# A nanobody against a Flexistipes polymerase beta domain

A lone cysteine, the only one in the target, lies on a helix at the binding site. The target is a DNA polymerase beta domain protein region from Flexistipes, and the binder is a nanobody, numbered sequentially along its chain.

Target sequence: MPAAKNELTKEQILQYLREHKKELYEKYGVRKIGLFGSYARGNKSENSDIDLLLELEKPLGFAFVDLCDYLEKILNHNVDVLTPPMLQHNPELWEDVQEDIVNV

Starting nanobody: QVQLQESGGGLVQAGGSLRLSCAASGSVLKIGLKTWYRQAPGKQREWVATMLSRHMISYASSVEGRFTLSRDNAKNTVYLQMNSLKPEDTAVYYCNLLLYTDEYWGQGTQVTVSS

In silico complex, binder last:
Amino acid sequence: MPAAKNELTKEQILQYLREHKKELYEKYGVRKIGLFGSYARGNKSENSDIDLLLELEKPLGFAFVDLCDYLEKILNHNVDVLTPPMLQHNPELWEDVQEDIVNV
Amino acid sequence: QVQLQESGGGLVQAGGSLRLSCAASGSVLKIGLKTWYRQAPGKQREWVATMLSRHMISYASSVEGRFTLSRDNAKNTVYLQMNSLKPEDTAVYYCNLLLYTDEYWGQGTQVTVSS
């Protein structure tokens, strides 16, 4: 069997995010995007979520639903989104994220 | 705006199990900080567990190994599976969501563990 066409690598994730970076900023105020977790390390399972750290210009309220749906659409995978305020309340986890992070 | 509704509380014997649910009014549980707190009568509210992502979950030492957080994206619900319950776990359990700087609370669900 040939490799599945939707198998997603770290490099492909970064490429897709870079290609949409302008729209993410213009539509949702996403200033910075980081990839962390299993995909950033290259050790994903089939059920792994793509872990993203997003810096936003302002709170989005329900627009977070639209942003999350958009990200899942362009990546064709489930995503988990974190923001710096969440990590500032959890400094041990901030250090863990920083060790893995790959900037987009 | 976002509304949170807890459910699944009740009366259980020590050593038993309960699963609490926190349902959100939108697909916001993939983003933000999902936290359970509890408050026993006459005590301060106590942190129980926090989910930052499906793979980054932190537990209070008093519940670690007994409680498990999980998420069902299709139902927009976070679950707190509580096993090996003790009378000291008796409390009202509250679900909390932090979306960037906005904070949302549920109304709470009572858990009572009898000896």

All structures and outcomes here are computed, not measured. Each variant is built on the current lead and compared with it, beginning with the starting nanobody.

## Around target Pro85, Met86 and His89

Variant L98Y, in CDR3, gives predicted affinity parity. Leu98 only grazes target His89, whereas tyrosine rests against it, and binder Ser58 also settles against target Leu93. The added contact brings no clear benefit, so the lead stays.

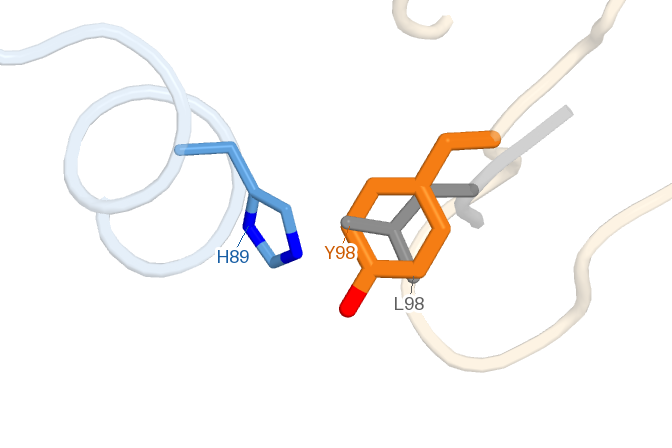
Close-up of L98Y with target His89, showing the old side chain in gray, the new one in orange and target residues in blue. The close-ups each come from a single predicted structure, whose polar contacts are dashed; a bond that most other predictions lack is treated as absent in the text.

With L98P and Y100R together in CDR3, predicted binding suffers. In the lead, Leu98 brushes target His89, while Tyr100 lies against target Pro59, Thr83 and Pro85 and hydrogen-bonds to the backbone of target Leu56. The variant cannot be placed reliably on the target. Proline may constrain the loop and arginine may suit the ring's pocket poorly, but this pair cannot separate the two effects.

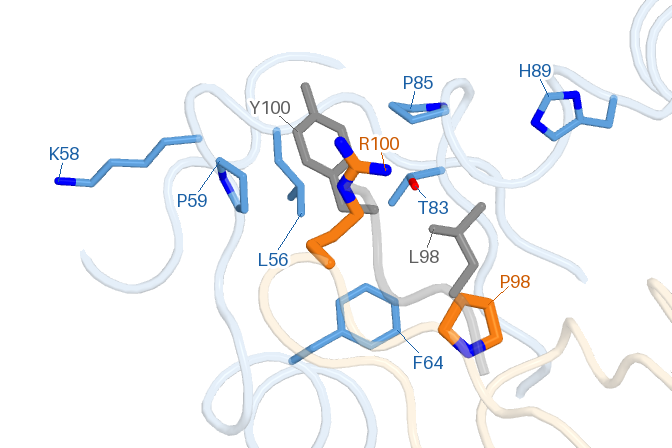
Y100R and L98P, with target Leu56, Pro59, Thr83, Pro85 and His89.

For G32E with L33E, in CDR1, predicted affinity is essentially unaltered. Gly32 lightly touches target Val81 and Met86, and Glu32 finds no lasting partner. Glu33 keeps the contact Leu33 makes with target Met86, leans on His89 and hydrogen-bonds to His89 and Asn90. Binder Leu52, Met56 and Leu99 also gain contacts. The cost of taking charged groups out of water may offset the new bonds, and the pair is not kept.

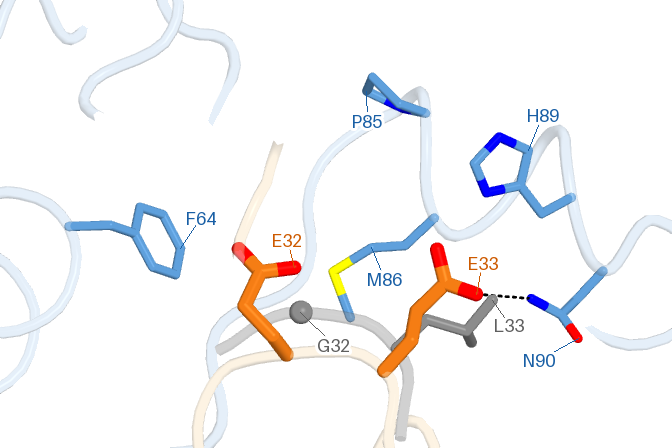
L33E and G32E, with target Met86, His89 and Asn90.

## Target Asp49, Asp80 and the surrounding surface

Next to the current lead, the CDR2 variant R54D with M56L is predicted to bind about equally well. Arg54 forms a salt bridge with target Asp49, while Asp54 has no steady partner. Leucine at binder position 56 keeps methionine's contact with target Phe36 and adds Leu93. Other contacts are traded, including a new hydrogen bond from binder Thr50 to target Asn90. The gains may balance the lost bridge, and the lead stays.

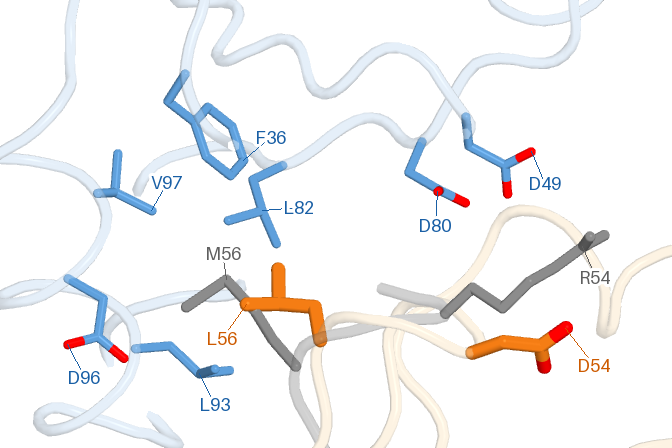
M56L and R54D, with target Phe36, Asp49, Asp80 and Leu93.

Checked in silico, Y100R alone looks like a downgrade. The CDR3 tyrosine's contacts with target Leu56, Pro59, Thr83 and Pro85 give way to an uncertain binding mode. This mutation is therefore harmful even without L98P. A flat ring probably fits among the prolines better than a long, flexible, charged chain.

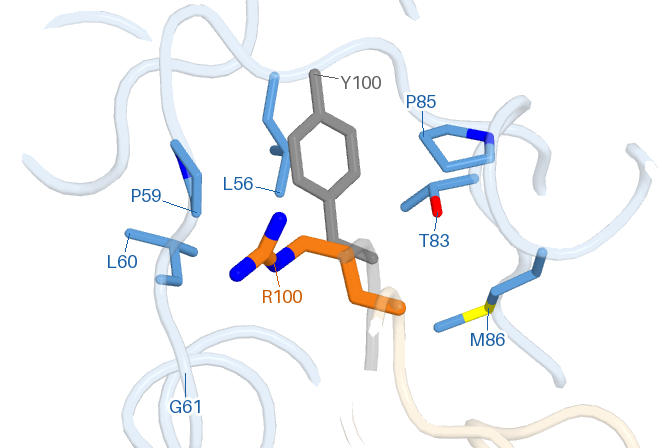
Y100R, with target Leu56, Pro59, Thr83 and Pro85.

Variant L33F brings a predicted affinity loss. Leu33 in CDR1 sits against target Met86, but with phenylalanine no dependable pose emerges. Since glutamate was tolerated here alongside G32E, the difficulty is more likely the rigid bulk of the ring than a strict need for leucine.

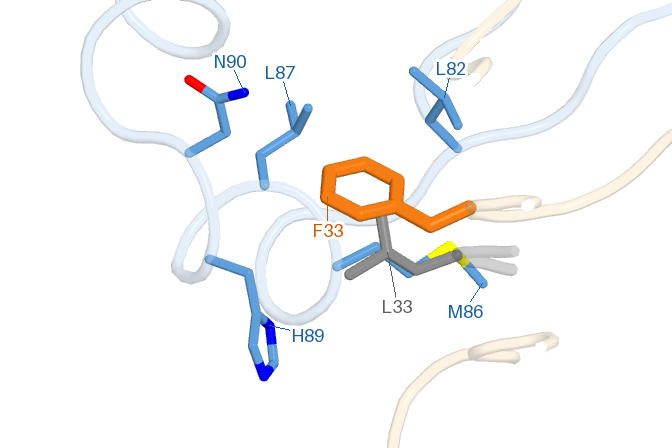
L33F, with target Leu82, Met86, His89 and Asn90.

With D102Y, in CDR3, predicted binding is largely unaffected. Asp102 has no consistent target contact, and tyrosine only skims target Pro59 and Gly61. The position seems too peripheral for a ring to bury much surface, and the mutation is dropped.

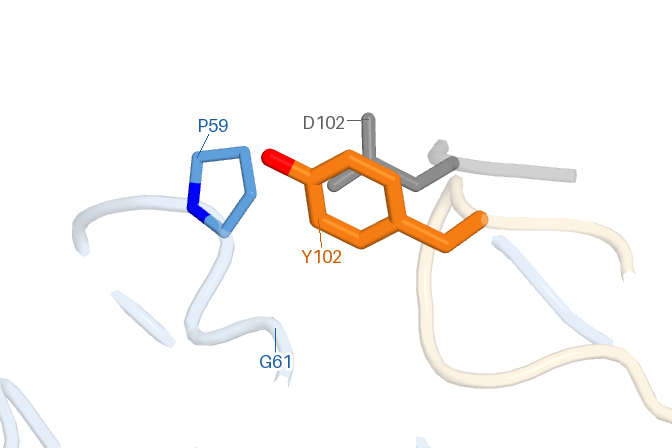
D102Y, with target Pro59 and Gly61.

For S27W with S53P, predicted affinity is compromised. Ser27 in CDR1 just reaches target Val65, and Ser53 in CDR2 lies against target Asp80. The variant has no well-defined pose. Tryptophan adds much bulk, and proline restricts the backbone and removes its amide hydrogen, so either could be responsible.

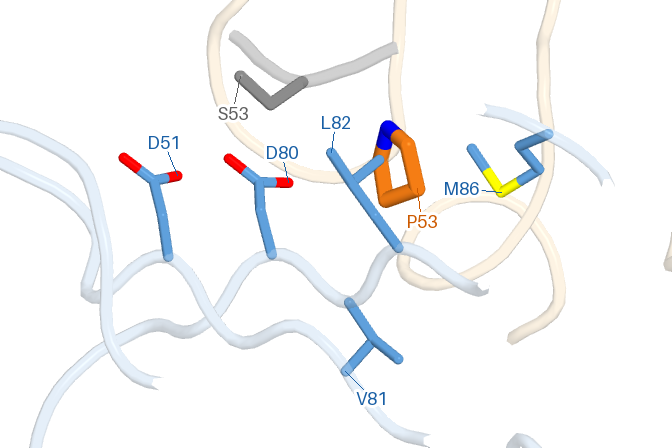
S53P laid onto the earlier design's pose, with target Asp51, Asp80 and Leu82.

Next to the current lead, R54E with L98M is predicted to bind worse. Arg54 in CDR2 bridges to target Asp49 and Leu98 in CDR3 grazes His89, but the variant's placement is uncertain. Repulsion between glutamate and the target's aspartates is plausible. However, aspartate at 54 was tolerated alongside M56L, so charge reversal is not a complete explanation.

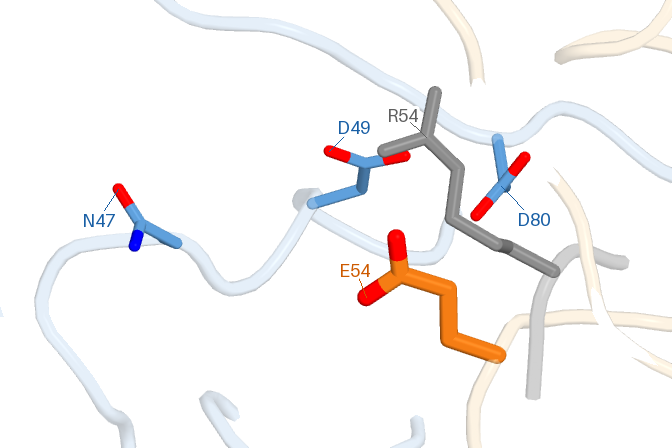
R54E, with target Asn47, Asp49 and Asp80.

## CDR1 and the target's Cys68 helix

Checked in silico, K30T looks like a downgrade. Lys30 in CDR1 lies along target Cys68 and Glu72, forms a salt bridge with Glu72 and makes a backbone-to-backbone hydrogen bond with Val81. With threonine, no reliable complex is modelled. A short, neutral side chain probably cannot replace lysine's reach and charge.

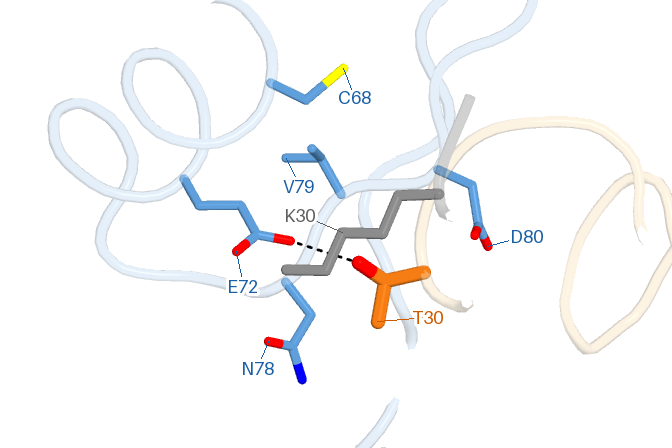
K30T, with target Cys68, Glu72 and Asp80.

Variant I31L with L52Y gives predicted affinity parity. In CDR1, Ile31 touches target Phe64 and Val81, while leucine turns to Val65 and Cys68. In CDR2, Tyr52 keeps the contacts of Leu52 with target Leu82, Asn90 and Leu93, adding Leu87 and a hydrogen bond to Asn90. Both sites appear to accept another largely nonpolar side chain, but the pair offers no net gain and is set aside.

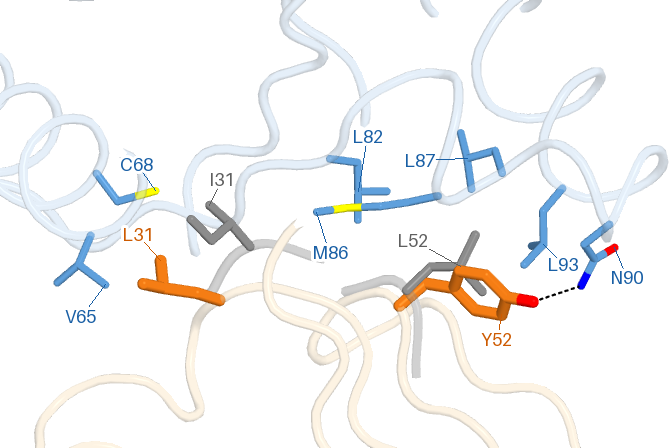
L52Y and I31L, with target Val65, Cys68, Leu82, Leu87, Asn90 and Leu93.

With K30R, predicted binding improves greatly. Arginine keeps lysine's salt bridge to target Glu72 and the backbone bond to Val81, gives up the Cys68 contact and adds a salt bridge to Asp69. These two acids lie about a helical turn apart, and the broad guanidinium group likely spans them better than lysine's single amino group. This variant becomes the current lead.

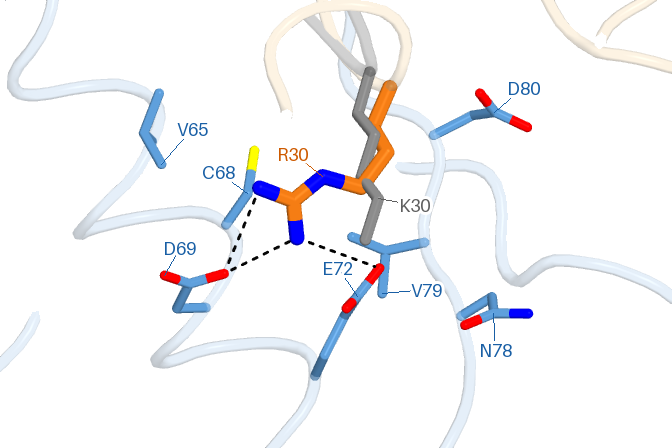
K30R, with target Cys68, Asp69 and Glu72.

For R30N, predicted affinity is severely compromised. Arg30 bridges to target Asp69 and Glu72, whereas the asparagine variant finds no trustworthy pose. As with threonine, polarity alone seems a poor substitute for a long, positive side chain.

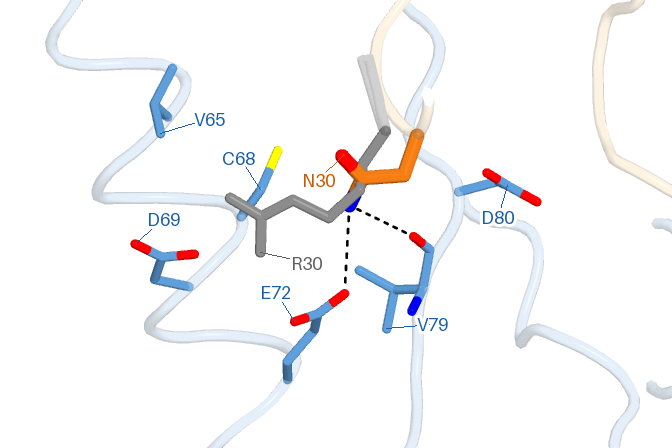
R30N, with target Cys68, Asp69 and Glu72.

Next to the current lead, G26P with R54F is predicted to bind worse. Gly26 in CDR1 has no steady partner, while proline meets target Phe62, a contact that framework Val2 loses. In CDR2, Phe54 gives up arginine's salt bridge to target Asp49 and makes a backbone hydrogen bond to Asp80. A nonpolar ring may suit this acidic patch poorly, though the proline could share the blame.

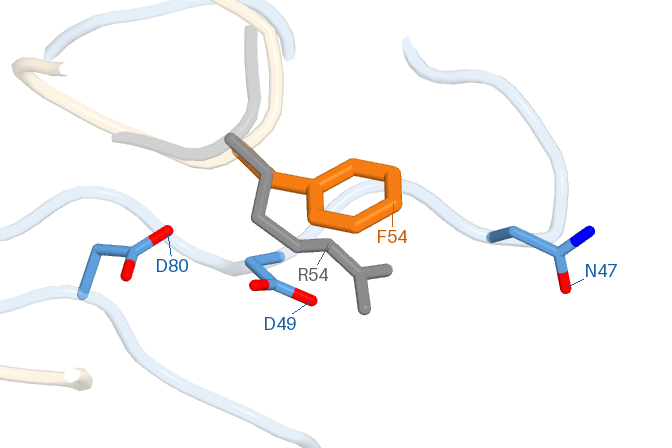
R54F, with target Asn47, Asp49 and Asp80.

Checked in silico, L29I with R30Y looks like a major downgrade. Leu29 in CDR1 faintly touches target Asp80, and isoleucine makes no lasting contact. Tyr30 hydrogen-bonds to target Asp69 but loses arginine's salt bridges and the backbone bond to Val81. Binder Gly32 loses its own backbone bond to Val81, while Leu98 gains contact with target His89. The missing charge is the likeliest cause, although it is not isolated here.

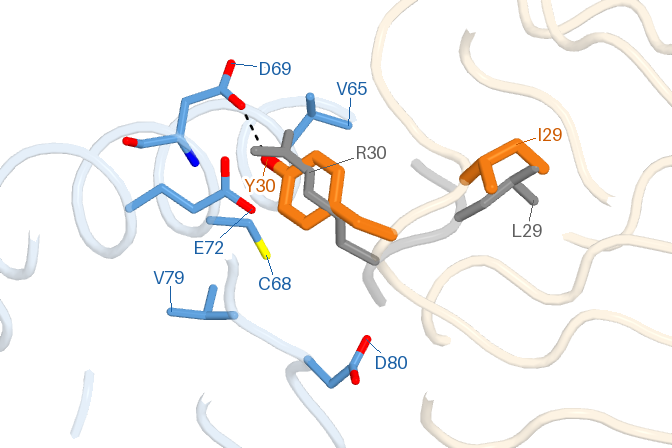
R30Y and L29I, with target Asp69, Glu72 and Asp80.

Variant G32Y brings a large predicted affinity loss. In the current lead, Gly32 of CDR1 hydrogen-bonds backbone to backbone with target Val81. Tyrosine only brushes target Phe62 and Met86, and both Gly32's bond and Arg30's bond to Val81 disappear. The ring may push the loop off the target strand. Glutamate was tolerated here with L33E in the starting design, so glycine is not always required.

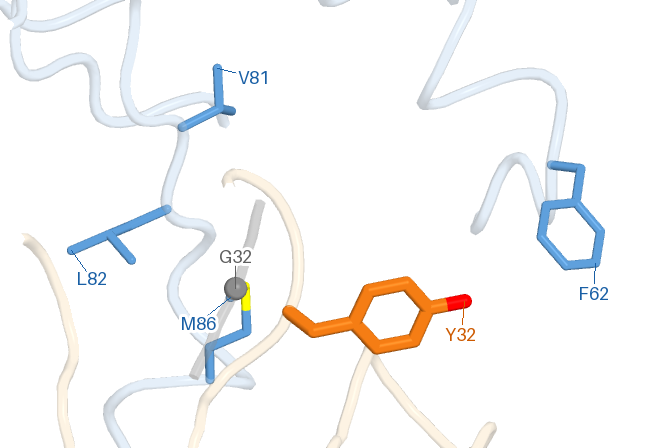
G32Y, with target Phe62, Val81 and Met86.

With R30Y and L99Y, predicted binding suffers badly. The lead has Arg30 bridging to target Asp69 and Glu72, and Leu99 of CDR3 grazing target Met86. The variant cannot be positioned with confidence. The part played by L99Y is unknown, but every variant lacking a positive charge at position 30 has fared worse.

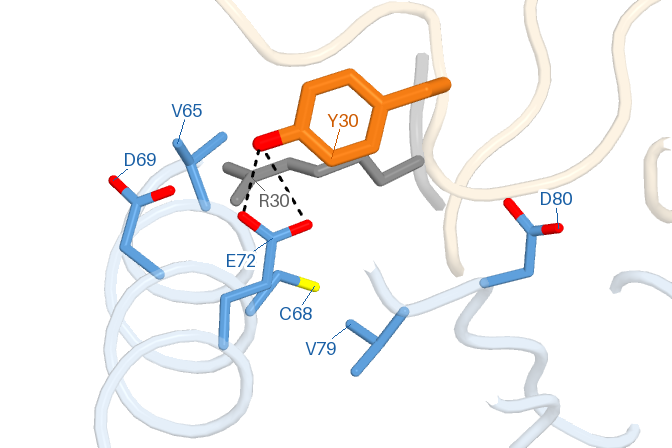
R30Y, with target Cys68, Asp69 and Glu72.

## CDR2, CDR3 and the target's Asp96 and Thr83

For S58R, in CDR2, predicted affinity is improved. Ser58 hardly reaches target Leu93, while arginine lies along Leu93 and Asp96 and forms a salt bridge with Asp96. Its nonpolar stem and charged tip appear to match this mixed surface. Nearby, binder Ser53 and Arg54 gain hydrogen bonds to target Asp51 and Asp80, respectively. S58R joins K30R in the current lead.

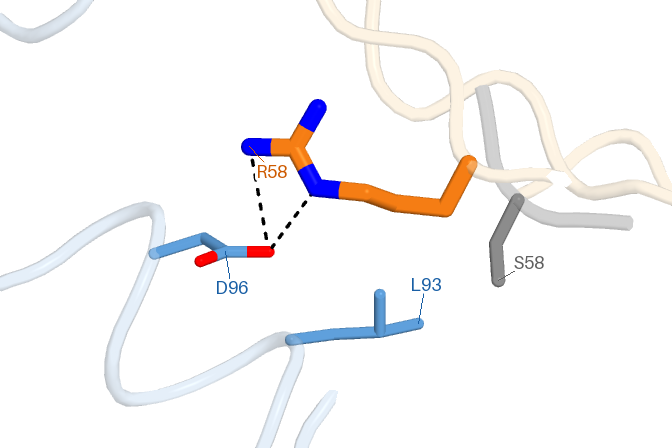
S58R, with target Leu93 and Asp96.

Next to the current lead, S53G with Y100H is predicted to bind better. In CDR2, glycine gives up serine's hydrogen bond to target Asp51 and only grazes Asp80. In CDR3, histidine keeps tyrosine's contacts with target Leu56, Phe64, Thr83 and Pro85, loses Pro59 and hydrogen-bonds to Thr83.

The pose also shifts. Binder Ile31 gains target Val65, and Leu33 trades Leu87 for Leu82 and Asn90, while Arg30 and Gly32 lose their backbone bonds to Val81. The smaller residues may let the nanobody settle more snugly, but neither can be credited alone. Both are carried forward.

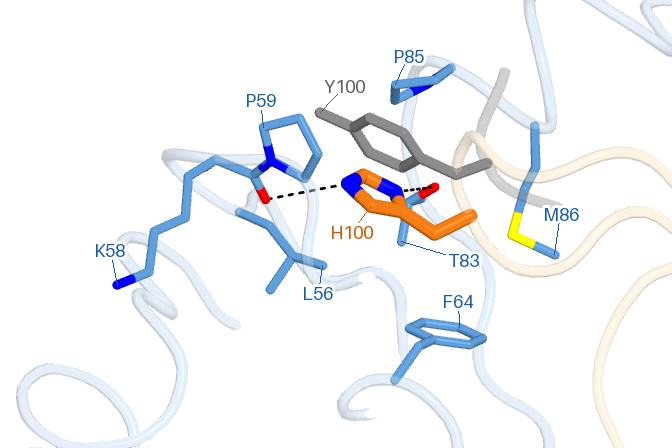
Y100H, with target Leu56, Pro59, Phe64, Thr83 and Pro85.

## The assembled interface

The best design carries K30R, S53G, S58R and Y100H. It is predicted to bind far better than the starting nanobody, with a confidently modelled interface.

Final nanobody: QVQLQESGGGLVQAGGSLRLSCAASGSVLRIGLKTWYRQAPGKQREWVATMLGRHMIRYASSVEGRFTLSRDNAKNTVYLQMNSLKPEDTAVYYCNLLLHTDEYWGQGTQVTVSS

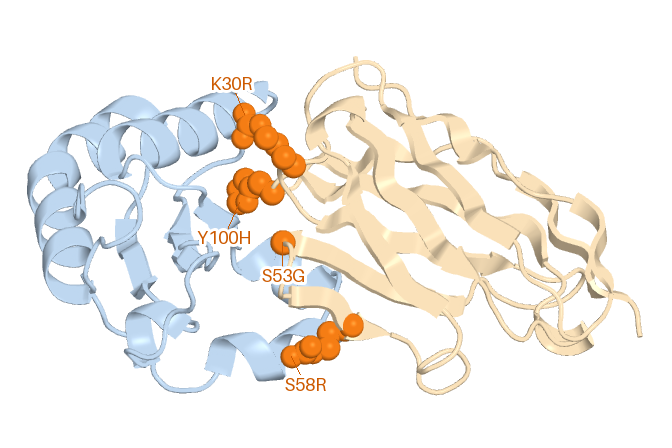
The final complex, with the target in pale blue, the binder in pale orange and the side chains that differ from the start as orange spheres.

The predictions favor long, positive side chains facing the target's acids. The clearest case is arginine at binder position 30, which in the final pose bridges to target Asp69 only. Arginine at 58 pairs with target Asp96. Arg54 pairs with target Asp49, though the evidence that it is needed is mixed.

Between these charges, the modelled interface rests on moderately sized nonpolar residues. Binder Ile31 meets target Phe64, Val65 and Cys68, Leu33 covers Leu82, Met86 and Leu93, and Leu52 adds to the contact with Leu82. At binder position 100, the predictions favor a ring against target Thr83 and Pro85, with histidine preferred when glycine occupies 53.

They disfavor neutral residues at 30, tyrosine at 32, phenylalanine at 33 and arginine at 100. Prolines at 26, 53 and 98 appear only in double mutants that fared worse, so they warrant caution. Extra aromatic surface at 98 or 102 brings no predicted gain.